Engineer: The target is a carrier domain-containing protein from an unclassified Roseivirga: MTIEEIVSEVFNVSKEEVTEEKKFFDFAAWDSMSHMMLITTVEDSFQIQFEGEEIITMETIGQLKTLVSEKSTK

The starting antibody Fv, numbered sequentially along each chain, is: VH: QVQLVESGGGLVKPGGSLRLSCAASGFSIKYNELSWVRQAPGKGLEWVGRIFPVAYSYTTDYAAPVKGRFTFSRDDSKNTLYLQMSSLKTEDTALYYCTTLELVLNYKYSFKQYWGQGTLVTVSS VL: DIQMTQSPSSLSASVGDRVTITCRASQSISTYLNWYQQKPGKAPKFLIYAASYLMGGVPSRFRGSGSGTDFTLTISSLQPEDFATYYCQQPQGRPRTFGQGTKVEIK

Predicted structure:
């Protein structure tokens, strides 16, 4: 699954709403719990692991995509 | 000892104002989403709203009945959440709780929940 | 606002009984449903998130299920400490909203 597909499913929004500038706060369903649902779904889908600092400071879709790209090439 | 302690409740007339505080100890609120939940005497729970941490510019999200009358703020340096209430109505009478979830980043992700004891606001003539 | 309707409003049960509480949302909320427990004079306790995931320290006799609009909280063998009021809450929409509660009383 793409990051856009995962975000769309986790936050129950259309893929068109998922842009790199989008902040997680802008999704109505976003909160501390759904953030971790997103993180674990991405980790499982891409076979990667995020560090704690990355999880608590992540603000935008673009930041998520960058971290996934960096971790996937290792 | 981890604690959330609300204060500032009391008796106020309709149209009045009141400021509630929620002081945290034993953990830092800096990275936490913090919420207010209220409960009228003998009634169910009602979500009042939330305030996000600094990463989201302290943005706020309010329930419709309080929007425009209640304002949340926080002072991370004092580890304290505030609720400024204005234009109070009798239907605002309730025990007001603050609550948060602490993300614990050990081996697996987990959440610890924290609730205060509540502070009573009574709006009556 | 998304309305949450619980059923029943109250029930009486004996220790060891299987208890089922339902929660219905006014529109689809996917799996975005939380369950809370509250004992008299106490702050609420968060039990279940995402319809089915137990918070840490919650006994395995509690089970949540459902998606869309219809959700269930089941207690497989009621214990003395489970007599309380249970609330569902949807965290999918803004504002978040609670159900009206289900009081579980000793028979």
């Amino acid at each position: 699954m793409t990051i856009e597909e995962i975000v769309s499913e986790v936050f129950n929004v259309s893929k068109e709403e998922v842009t790199e500038e989008k902040k997680f706060f802008d999704f109505a369903a976003w909160d501390s719990m759904s953030h971790m649902m997103l993180i674990t779904t991405v980790e499982d889908s891409f076979q990667i692991q995020f560090e704690g600092e990355e999880i608590i400071t992540m603000e935008t879709i673009g930041q998520l995509k960058t971290l996934v790209s960096e971790k996937s090439t290792k | 000892q981890v604690q959330l302690v609300e204060s500032g409740g009391g008796l106020v007339k309709p149209g009045g104002s009141l400021r509630l505080s929620c002081a945290a100890s034993g953990f830092s609120i800096k990275y936490n989403e913090l919420s207010w939940v209220r409960q009228a005497p003998g009634k169910g729970l009602e979500w009042v709203g939330r305030i996000f941490p600094v990463a989201y510019s302290y943005t706020t999200d309010y329930a419709a009945p309080v929007k425009g009358r209640f304002t949340f703020s926080r002072d991370d340096s004092k580890n304290t959440l505030y609720l400024q209430m204005s234009s109070l109505k009798t239907e605002d009478t309730a025990l007001y709780y603050c609550t948060t979830l602490e993300l614990v980043l050990n081996y697996k992700y987990s959440f610890k929940q924290y609730w205060g004891q509540g502070t009573l606001v009574t709006v009556s003539s | 606002d998304i309305q949450m309707t619980q059923s029943p409003s109250s029930l009486s049960a004996s220790v060891g009984d299987r208890v089922t509480i339902t929660c219905r949302a006014s529109q689809s909320i996917s799996t975005y449903l939380n369950w809370y427990q509250q004992k008299p004079g106490k702050a609420p306790k968060f039990l279940i998130y995402a319809a089915s995931y137990l918070m840490g320290g919650v006994p395995s006799r509690f089970r949540g299920s459902g998606s869309g609009t219809d959700f269930t909280l089941t207690i497989s063998s009621l214990q003395p400490e489970d007599f309380a009021t249970y609330y569902c809450q949807q965290p999918q929409g803004r504002p978040r909203t609670f159900g009206q509660g289900t009081k579980v009383e000793i028979k």

Analyst: Everything said here about structures and binding comes from computed predictions rather than measurements.

Engineer: With H: and L: marking the antibody's heavy and light chains, and target residues unprefixed, the first change is L:Tyr32Asn. The tyrosine rests against Val10 and Ala29 and hydrogen-bonds to the Val10 backbone. What happens?

Analyst: The change is predicted to strengthen binding, so it enters the baseline. Asparagine keeps the backbone bond, while L:Tyr49 and L:Tyr53 gain contact with Met37, and L:Gln92 with Asn12. The smaller side chain may let its neighbours settle closer.

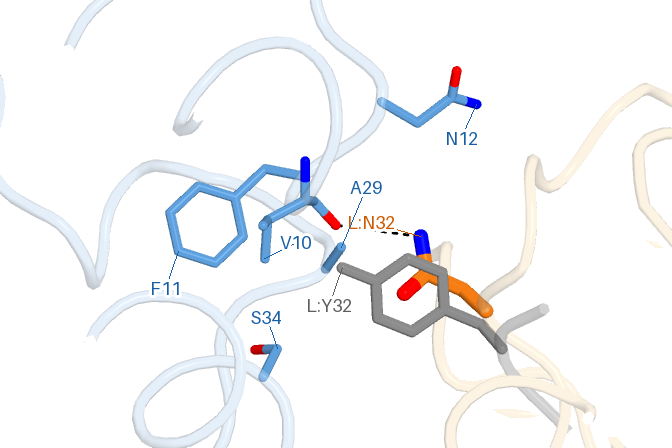
L:Tyr32Asn near Val10 and Ala29, with the old side chain gray, the new one orange and target residues blue. The close-ups each come from a single predicted structure, whose polar contacts are dashed; the description keeps to bonds found in a majority of the models.

Engineer: What about L:Pro91Tyr? The proline only grazes Ala28, Ala29 and Asp31.

Analyst: That is predicted to weaken binding, and proline stays. Tyrosine lies against Ala29, but neighbouring L:Gln92 loses its backbone hydrogen bond with that residue. The ring probably pushes the loop out of position.

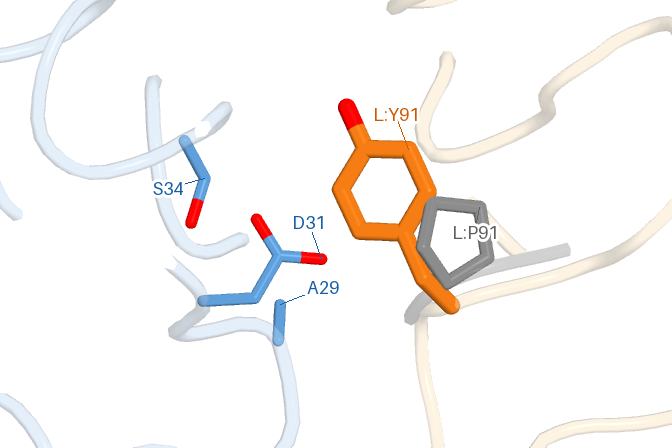
L:Pro91Tyr beside Ala29, Asp31 and Ser34.

Engineer: And L:Pro91Leu, replacing the same lightly touching proline?

Analyst: Predicted binding is about the same, so the baseline stands. Leucine brushes the same residues plus Met33, which L:Asn34 now contacts too. That gain may be offset by the loss of hydrogen bonds to Asn12 and the Trp30 backbone.

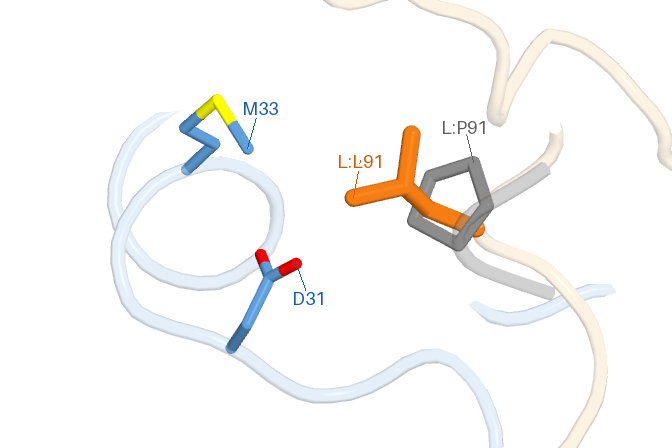
L:Pro91Leu with Asp31 and Met33.

Engineer: The next round combines H:Arg50Lys, H:Tyr56Pro, H:Phe111Tyr and L:Gly93Glu. Beforehand, H:Arg50 bonds to the Trp30 backbone, H:Tyr56 covers Phe25 and Trp30, H:Phe111 meets Ser32, Met33 and Met36, and L:Gly93 skims Ala28.

Analyst: Together they are predicted to weaken binding, and none is kept. H:Tyr111 adds a bond to the Ser32 backbone and L:Glu93 stays peripheral, but H:Lys50 lacks the Trp30 bond and H:Pro56 makes no lasting contact. Uncovering the target's two aromatic residues is a plausible cost, though no change is isolated.

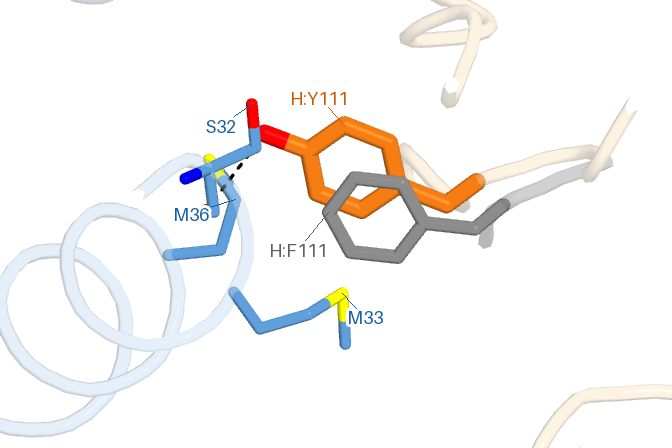
H:Phe111Tyr against Ser32, Met33 and Met36.

Engineer: How does L:Ser30Gly fare, given that the serine sits against Asn12?

Analyst: Glycine is predicted to strengthen binding and is carried forward. It hardly reaches Asn12, H:Arg50 loses its Trp30 bond, and H:Glu33 ends up near the like-charged Asp31. These contacts don't explain the gain, though glycine's flexibility may suit the loop.

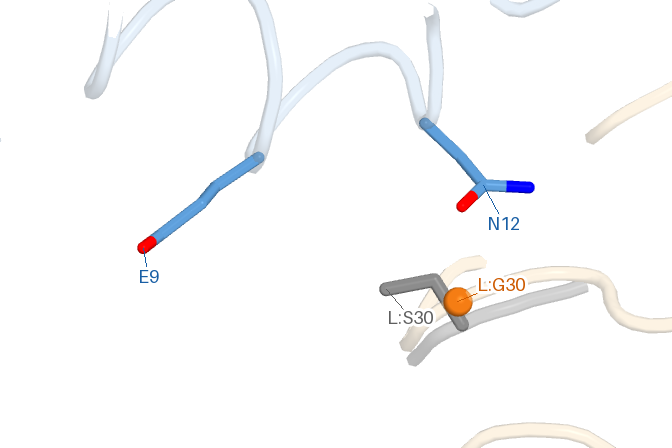
L:Ser30Gly near Glu9 and Asn12.

Engineer: Besides lying near Asp31, H:Glu33 hydrogen-bonds to the Ser32 backbone. What does H:Glu33Ile do?

Analyst: It leaves predicted binding essentially unchanged and is not adopted. Isoleucine rests against Asp31, so relief from charge repulsion may roughly pay for the lost bond.

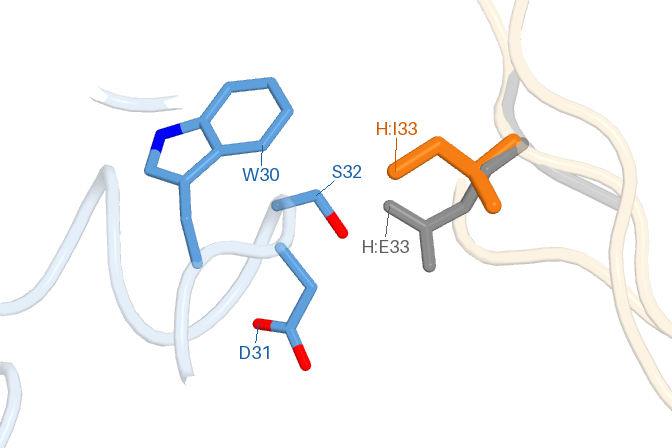
H:Glu33Ile beside Trp30, Asp31 and Ser32.

Engineer: Next is H:Tyr109Lys, where the tyrosine touches Met36 and hydrogen-bonds to Thr40.

Analyst: No clear shift in binding is predicted, so tyrosine remains. Lysine forms a salt bridge with Glu43, bonds to Gln49 and the Phe50 backbone, and lies along Met36 and Ile55. The cost of stripping water from a flexible, charged side chain and holding it still may cancel those gains.

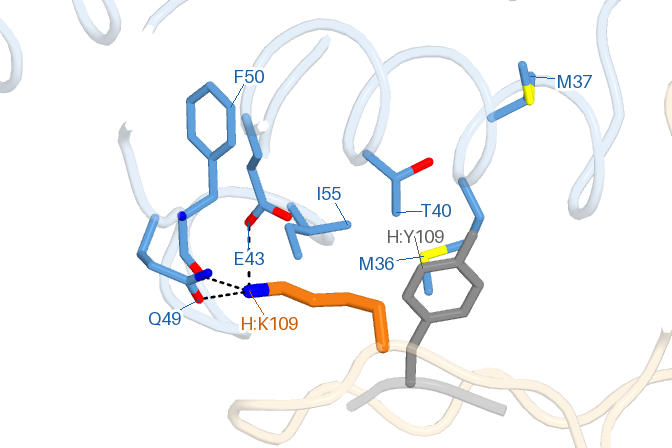
H:Tyr109Lys among Met36, Thr40, Glu43, Gln49 and Phe50.

Engineer: What of H:Tyr109Asp, H:Phe111Val, L:Gln92Leu and L:Gly93Met together? Both aromatic residues touch Met36, and the glycine grazes Ala28. The glutamine hydrogen-bonds to Asn12 and pairs backbones with Ala29.

Analyst: This set is predicted to weaken binding greatly and is dropped. H:Asp109 has no stable contact, H:Val111 loses Ser32, L:Leu92 cannot keep the Asn12 bond, and L:Met93 adds little. The bond from L:Asn32 to Val10 also goes. Glu43 may repel the aspartate, but the blame cannot be apportioned.

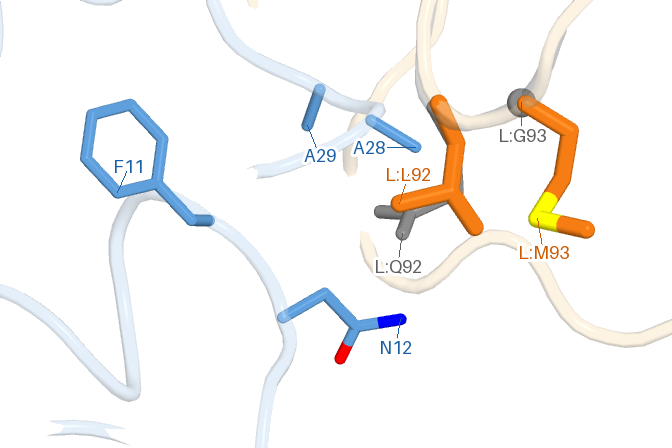
L:Gln92Leu and L:Gly93Met near Asn12, Ala28 and Ala29.

Engineer: Now H:Tyr109Lys comes with H:Phe52Tyr, L:Gly30Pro and L:Tyr49Lys. In the baseline, H:Tyr109 meets Met36 and Thr40, H:Phe52 lies on Phe25 and Trp30, L:Gly30 brushes Asn12, and L:Tyr49 touches Met33.

Analyst: Binding is predicted to weaken sharply, so the baseline holds. H:Lys109 again reaches Glu43, H:Tyr52 adds a Trp30 backbone bond, L:Pro30 meets Asn12, and L:Lys49 retains Met33. However, L:Asn32 loses its Val10 bond and H:Leu103 leaves Met36. Since H:Tyr109Lys alone is neutral, the cause probably involves the others, perhaps a stiffened loop or a charge beside methionine.

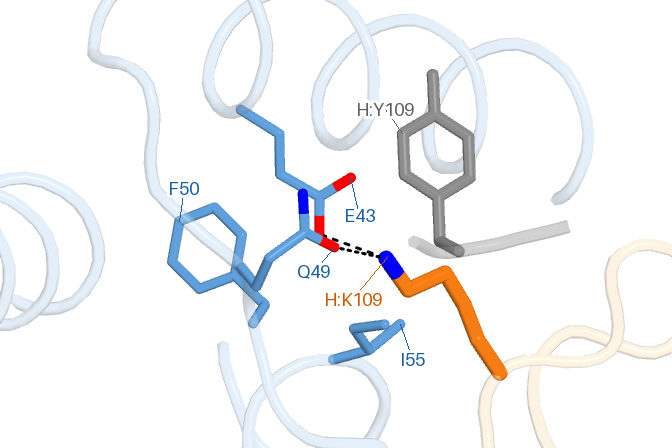
H:Tyr109Lys near Glu43 and Gln49, with the old binder laid onto the new pose.

Engineer: Another round brings H:Phe111Ile, L:Tyr49Arg, L:Tyr53Asp and L:Gln92Phe. The phenylalanine spans Ser32, Met33 and Met36, the tyrosines touch Met33 and Met37 respectively, and the glutamine holds Asn12 and Ala29.

Analyst: These are predicted to weaken binding by a wide margin and are discarded. H:Ile111 and L:Arg49 keep their methionine contacts, but L:Asp53 lets go of Met37, and L:Phe92 touches Asn12 without bonding to it. Charges likely suit the greasy methionine surface poorly, and the missing bond may add to the cost.

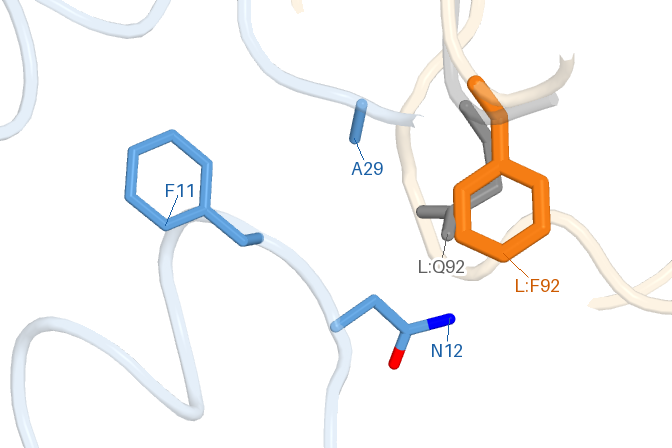
L:Gln92Phe with Phe11, Asn12 and Ala29.

Engineer: What if L:Gln92Tyr alone replaces that partner of Asn12 and Ala29?

Analyst: Tyrosine is predicted to weaken binding, so glutamine stays. The ring contacts both residues and the backbone pairing survives, but the Asn12 bond disappears and L:Arg94 slips off Ala28. This suggests that the amide's hydrogen bond is worth more here than added bulk.

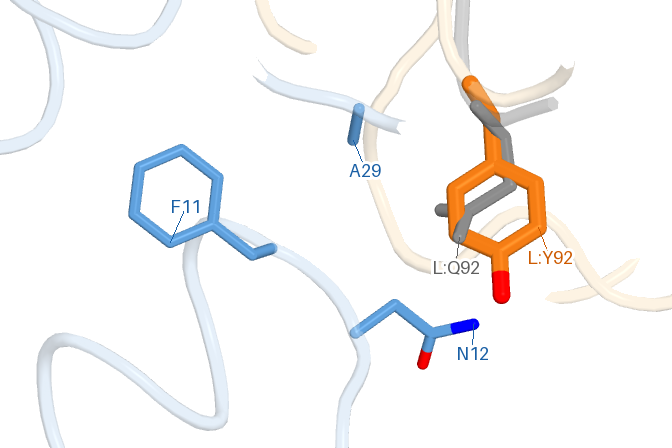
L:Gln92Tyr beside Phe11, Asn12 and Ala29.

Engineer: And H:Phe111Val by itself, taking the ring away from Ser32, Met33 and Met36?

Analyst: Predicted binding holds about level, and phenylalanine is retained. Valine keeps only Met33, but other heavy-chain residues gain hydrogen bonds to Ser32 and the backbones of Trp30 and Phe50, which may compensate.

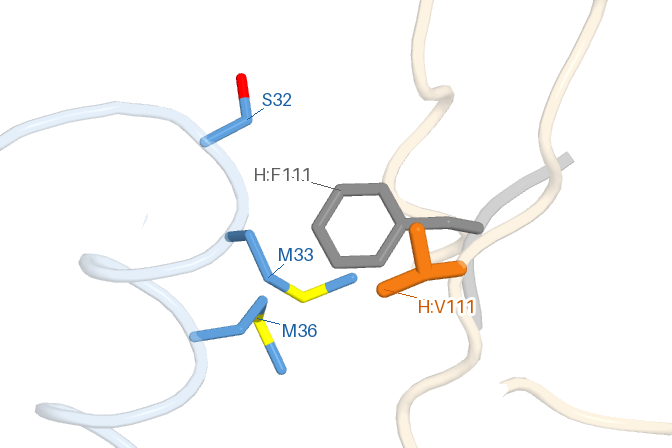
H:Phe111Val facing Ser32, Met33 and Met36.

Engineer: L:Tyr53 leans on Met37. What follows from L:Tyr53Phe?

Analyst: It makes no appreciable difference to predicted binding, and the baseline stays. Phenylalanine contacts Met37 too, which suggests that the hydroxyl contributes little.

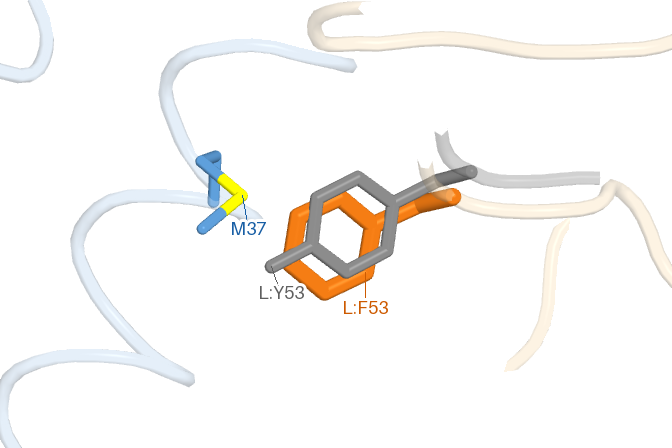
L:Tyr53Phe next to Met37.

Engineer: Consider H:Leu101Met, L:Ile29His, L:Ala50Lys and L:Arg94Ile. The leucine skims Ser32 and Met33, the isoleucine Asn12, and the alanine Met37. The arginine bonds to the Phe25 backbone and rests on Ala28.

Analyst: The combination is predicted to weaken binding and is set aside. H:Met101 fits more closely, L:Lys50 bonds to the Glu9 and Val10 backbones, and L:His29 remains marginal. Yet L:Ile94 gives up the Phe25 bond, H:Thr59 leaves Phe25, and L:Asn32 loses its Val10 bond. Those losses may outweigh the additions.

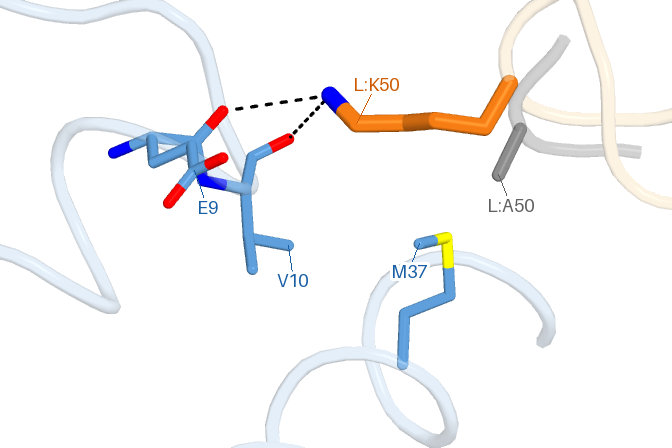
L:Ala50Lys near Glu9, Val10 and Met37.

Engineer: How about H:Glu33Lys, H:Phe52Ile, H:Tyr56Val and L:Arg96Trp? The glutamate bonds to Ser32, and both rings cover Phe25 and Trp30. The arginine forms a salt bridge with Asp31 and bonds to the Ala28 and Trp30 backbones.

Analyst: They are predicted to weaken binding severely, and none carries forward. The complex is too uncertain for new contacts to be read. Removing both rings and the salt bridge at once plausibly takes away a central anchor.

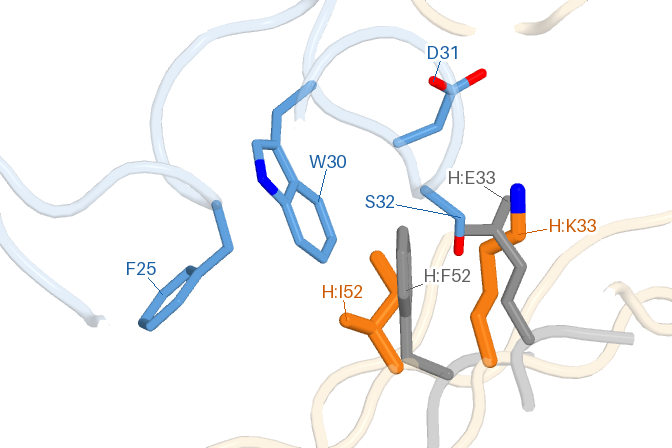
H:Glu33Lys and H:Phe52Ile with Phe25, Trp30, Asp31 and Ser32.

Engineer: Next come H:Glu33Ile, H:Ala55Gln, H:Tyr109Arg and L:Pro91Thr. The glutamate bonds to Ser32 near Asp31, the alanine has no consistent contact, the tyrosine meets Met36 and Thr40, and the proline grazes Ala28, Ala29 and Asp31.

Analyst: As a group they are predicted to strengthen binding, and all four join the baseline. H:Arg109 forms a salt bridge with Glu43 and bonds to the Phe50 backbone, while H:Ile33 lies against Asp31. H:Gln55 stays clear of the target, and L:Thr91 touches it only lightly. Better charge matching may be responsible, but H:Glu33Ile alone is neutral and no single change can take the credit.

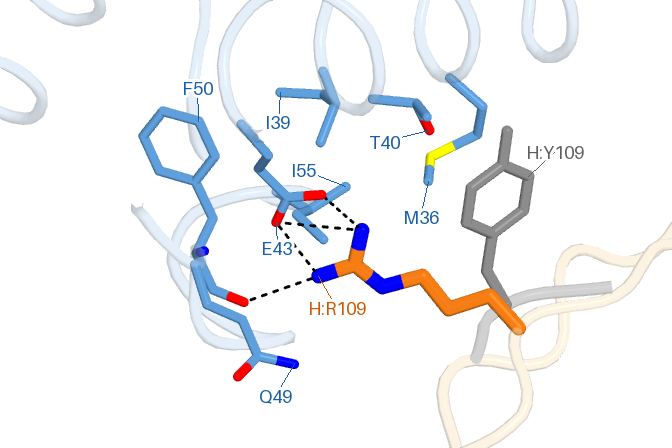
H:Tyr109Arg among Met36, Thr40, Glu43 and Phe50.

Engineer: What does L:Thr91Phe do, where threonine just brushes Ala28, Ala29 and Asp31?

Analyst: With phenylalanine, binding is predicted to weaken, so threonine stays. The ring reaches Met33, and heavy-chain contacts appear at Trp30 and Ile56. But H:Leu101 loses Met33, H:Phe111 loses Ser32, and L:Asn32 loses its Val10 bond. Like tyrosine here, it seems to unsettle the surrounding contacts.

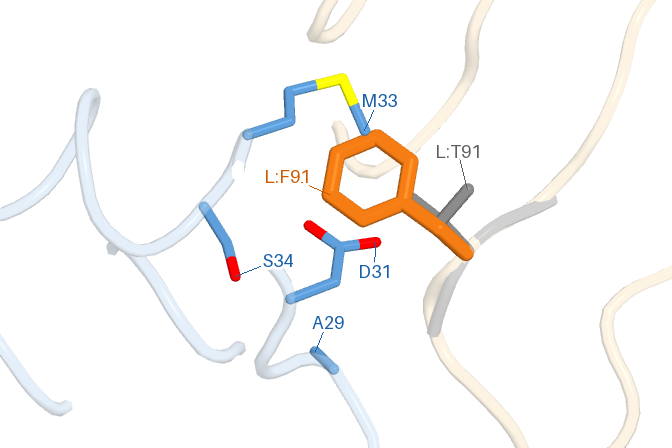
L:Thr91Phe beside Ala29, Asp31 and Met33.

Engineer: Which design is best overall?

Analyst: The one carrying L:Ser30Gly, L:Tyr32Asn, L:Pro91Thr, H:Glu33Ile, H:Ala55Gln and H:Tyr109Arg. Its interface is confidently modelled, and it is predicted to bind far more strongly than the start: VH: QVQLVESGGGLVKPGGSLRLSCAASGFSIKYNILSWVRQAPGKGLEWVGRIFPVQYSYTTDYAAPVKGRFTFSRDDSKNTLYLQMSSLKTEDTALYYCTTLELVLNYKRSFKQYWGQGTLVTVSS VL: DIQMTQSPSSLSASVGDRVTITCRASQSIGTNLNWYQQKPGKAPKFLIYAASYLMGGVPSRFRGSGSGTDFTLTISSLQPEDFATYYCQQTQGRPRTFGQGTKVEIK

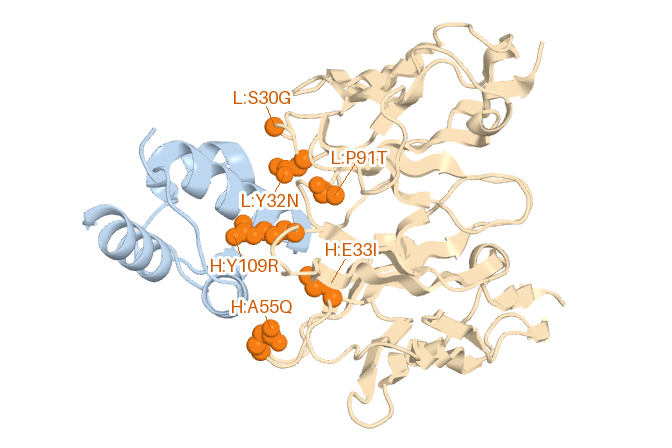
The whole final complex, with the target pale blue, the binder pale orange and side chains that differ from the start as orange spheres.

Engineer: So what does this target want from a binder?

Analyst: The predictions favor covering two hydrophobic patches. The rings of H:Phe52 and H:Tyr56 lie over Phe25 and Trp30, while H:Leu101, H:Leu103, H:Phe111, L:Phe46, L:Tyr49 and L:Tyr53 surround Met33, Met36 and Met37. That second patch tolerates valine at H:111 or phenylalanine at L:53.

Around these, they favor amides at L:32 and L:92 for the Val10 backbone and Asn12, and glycine at L:30. The best design also has arginines at L:94, L:96 and H:109 for the Phe25 backbone, Asp31 and Glu43, although the neutral lysine at H:109 shows that a new salt bridge need not raise predicted affinity.

They argue against aromatic rings at L:91 and L:92. Less certainly, because the evidence comes from combined changes, they disfavor charges at L:49 and L:53, an acid at H:109, and giving up the rings at H:52 and H:56 or the arginines at L:94 and L:96.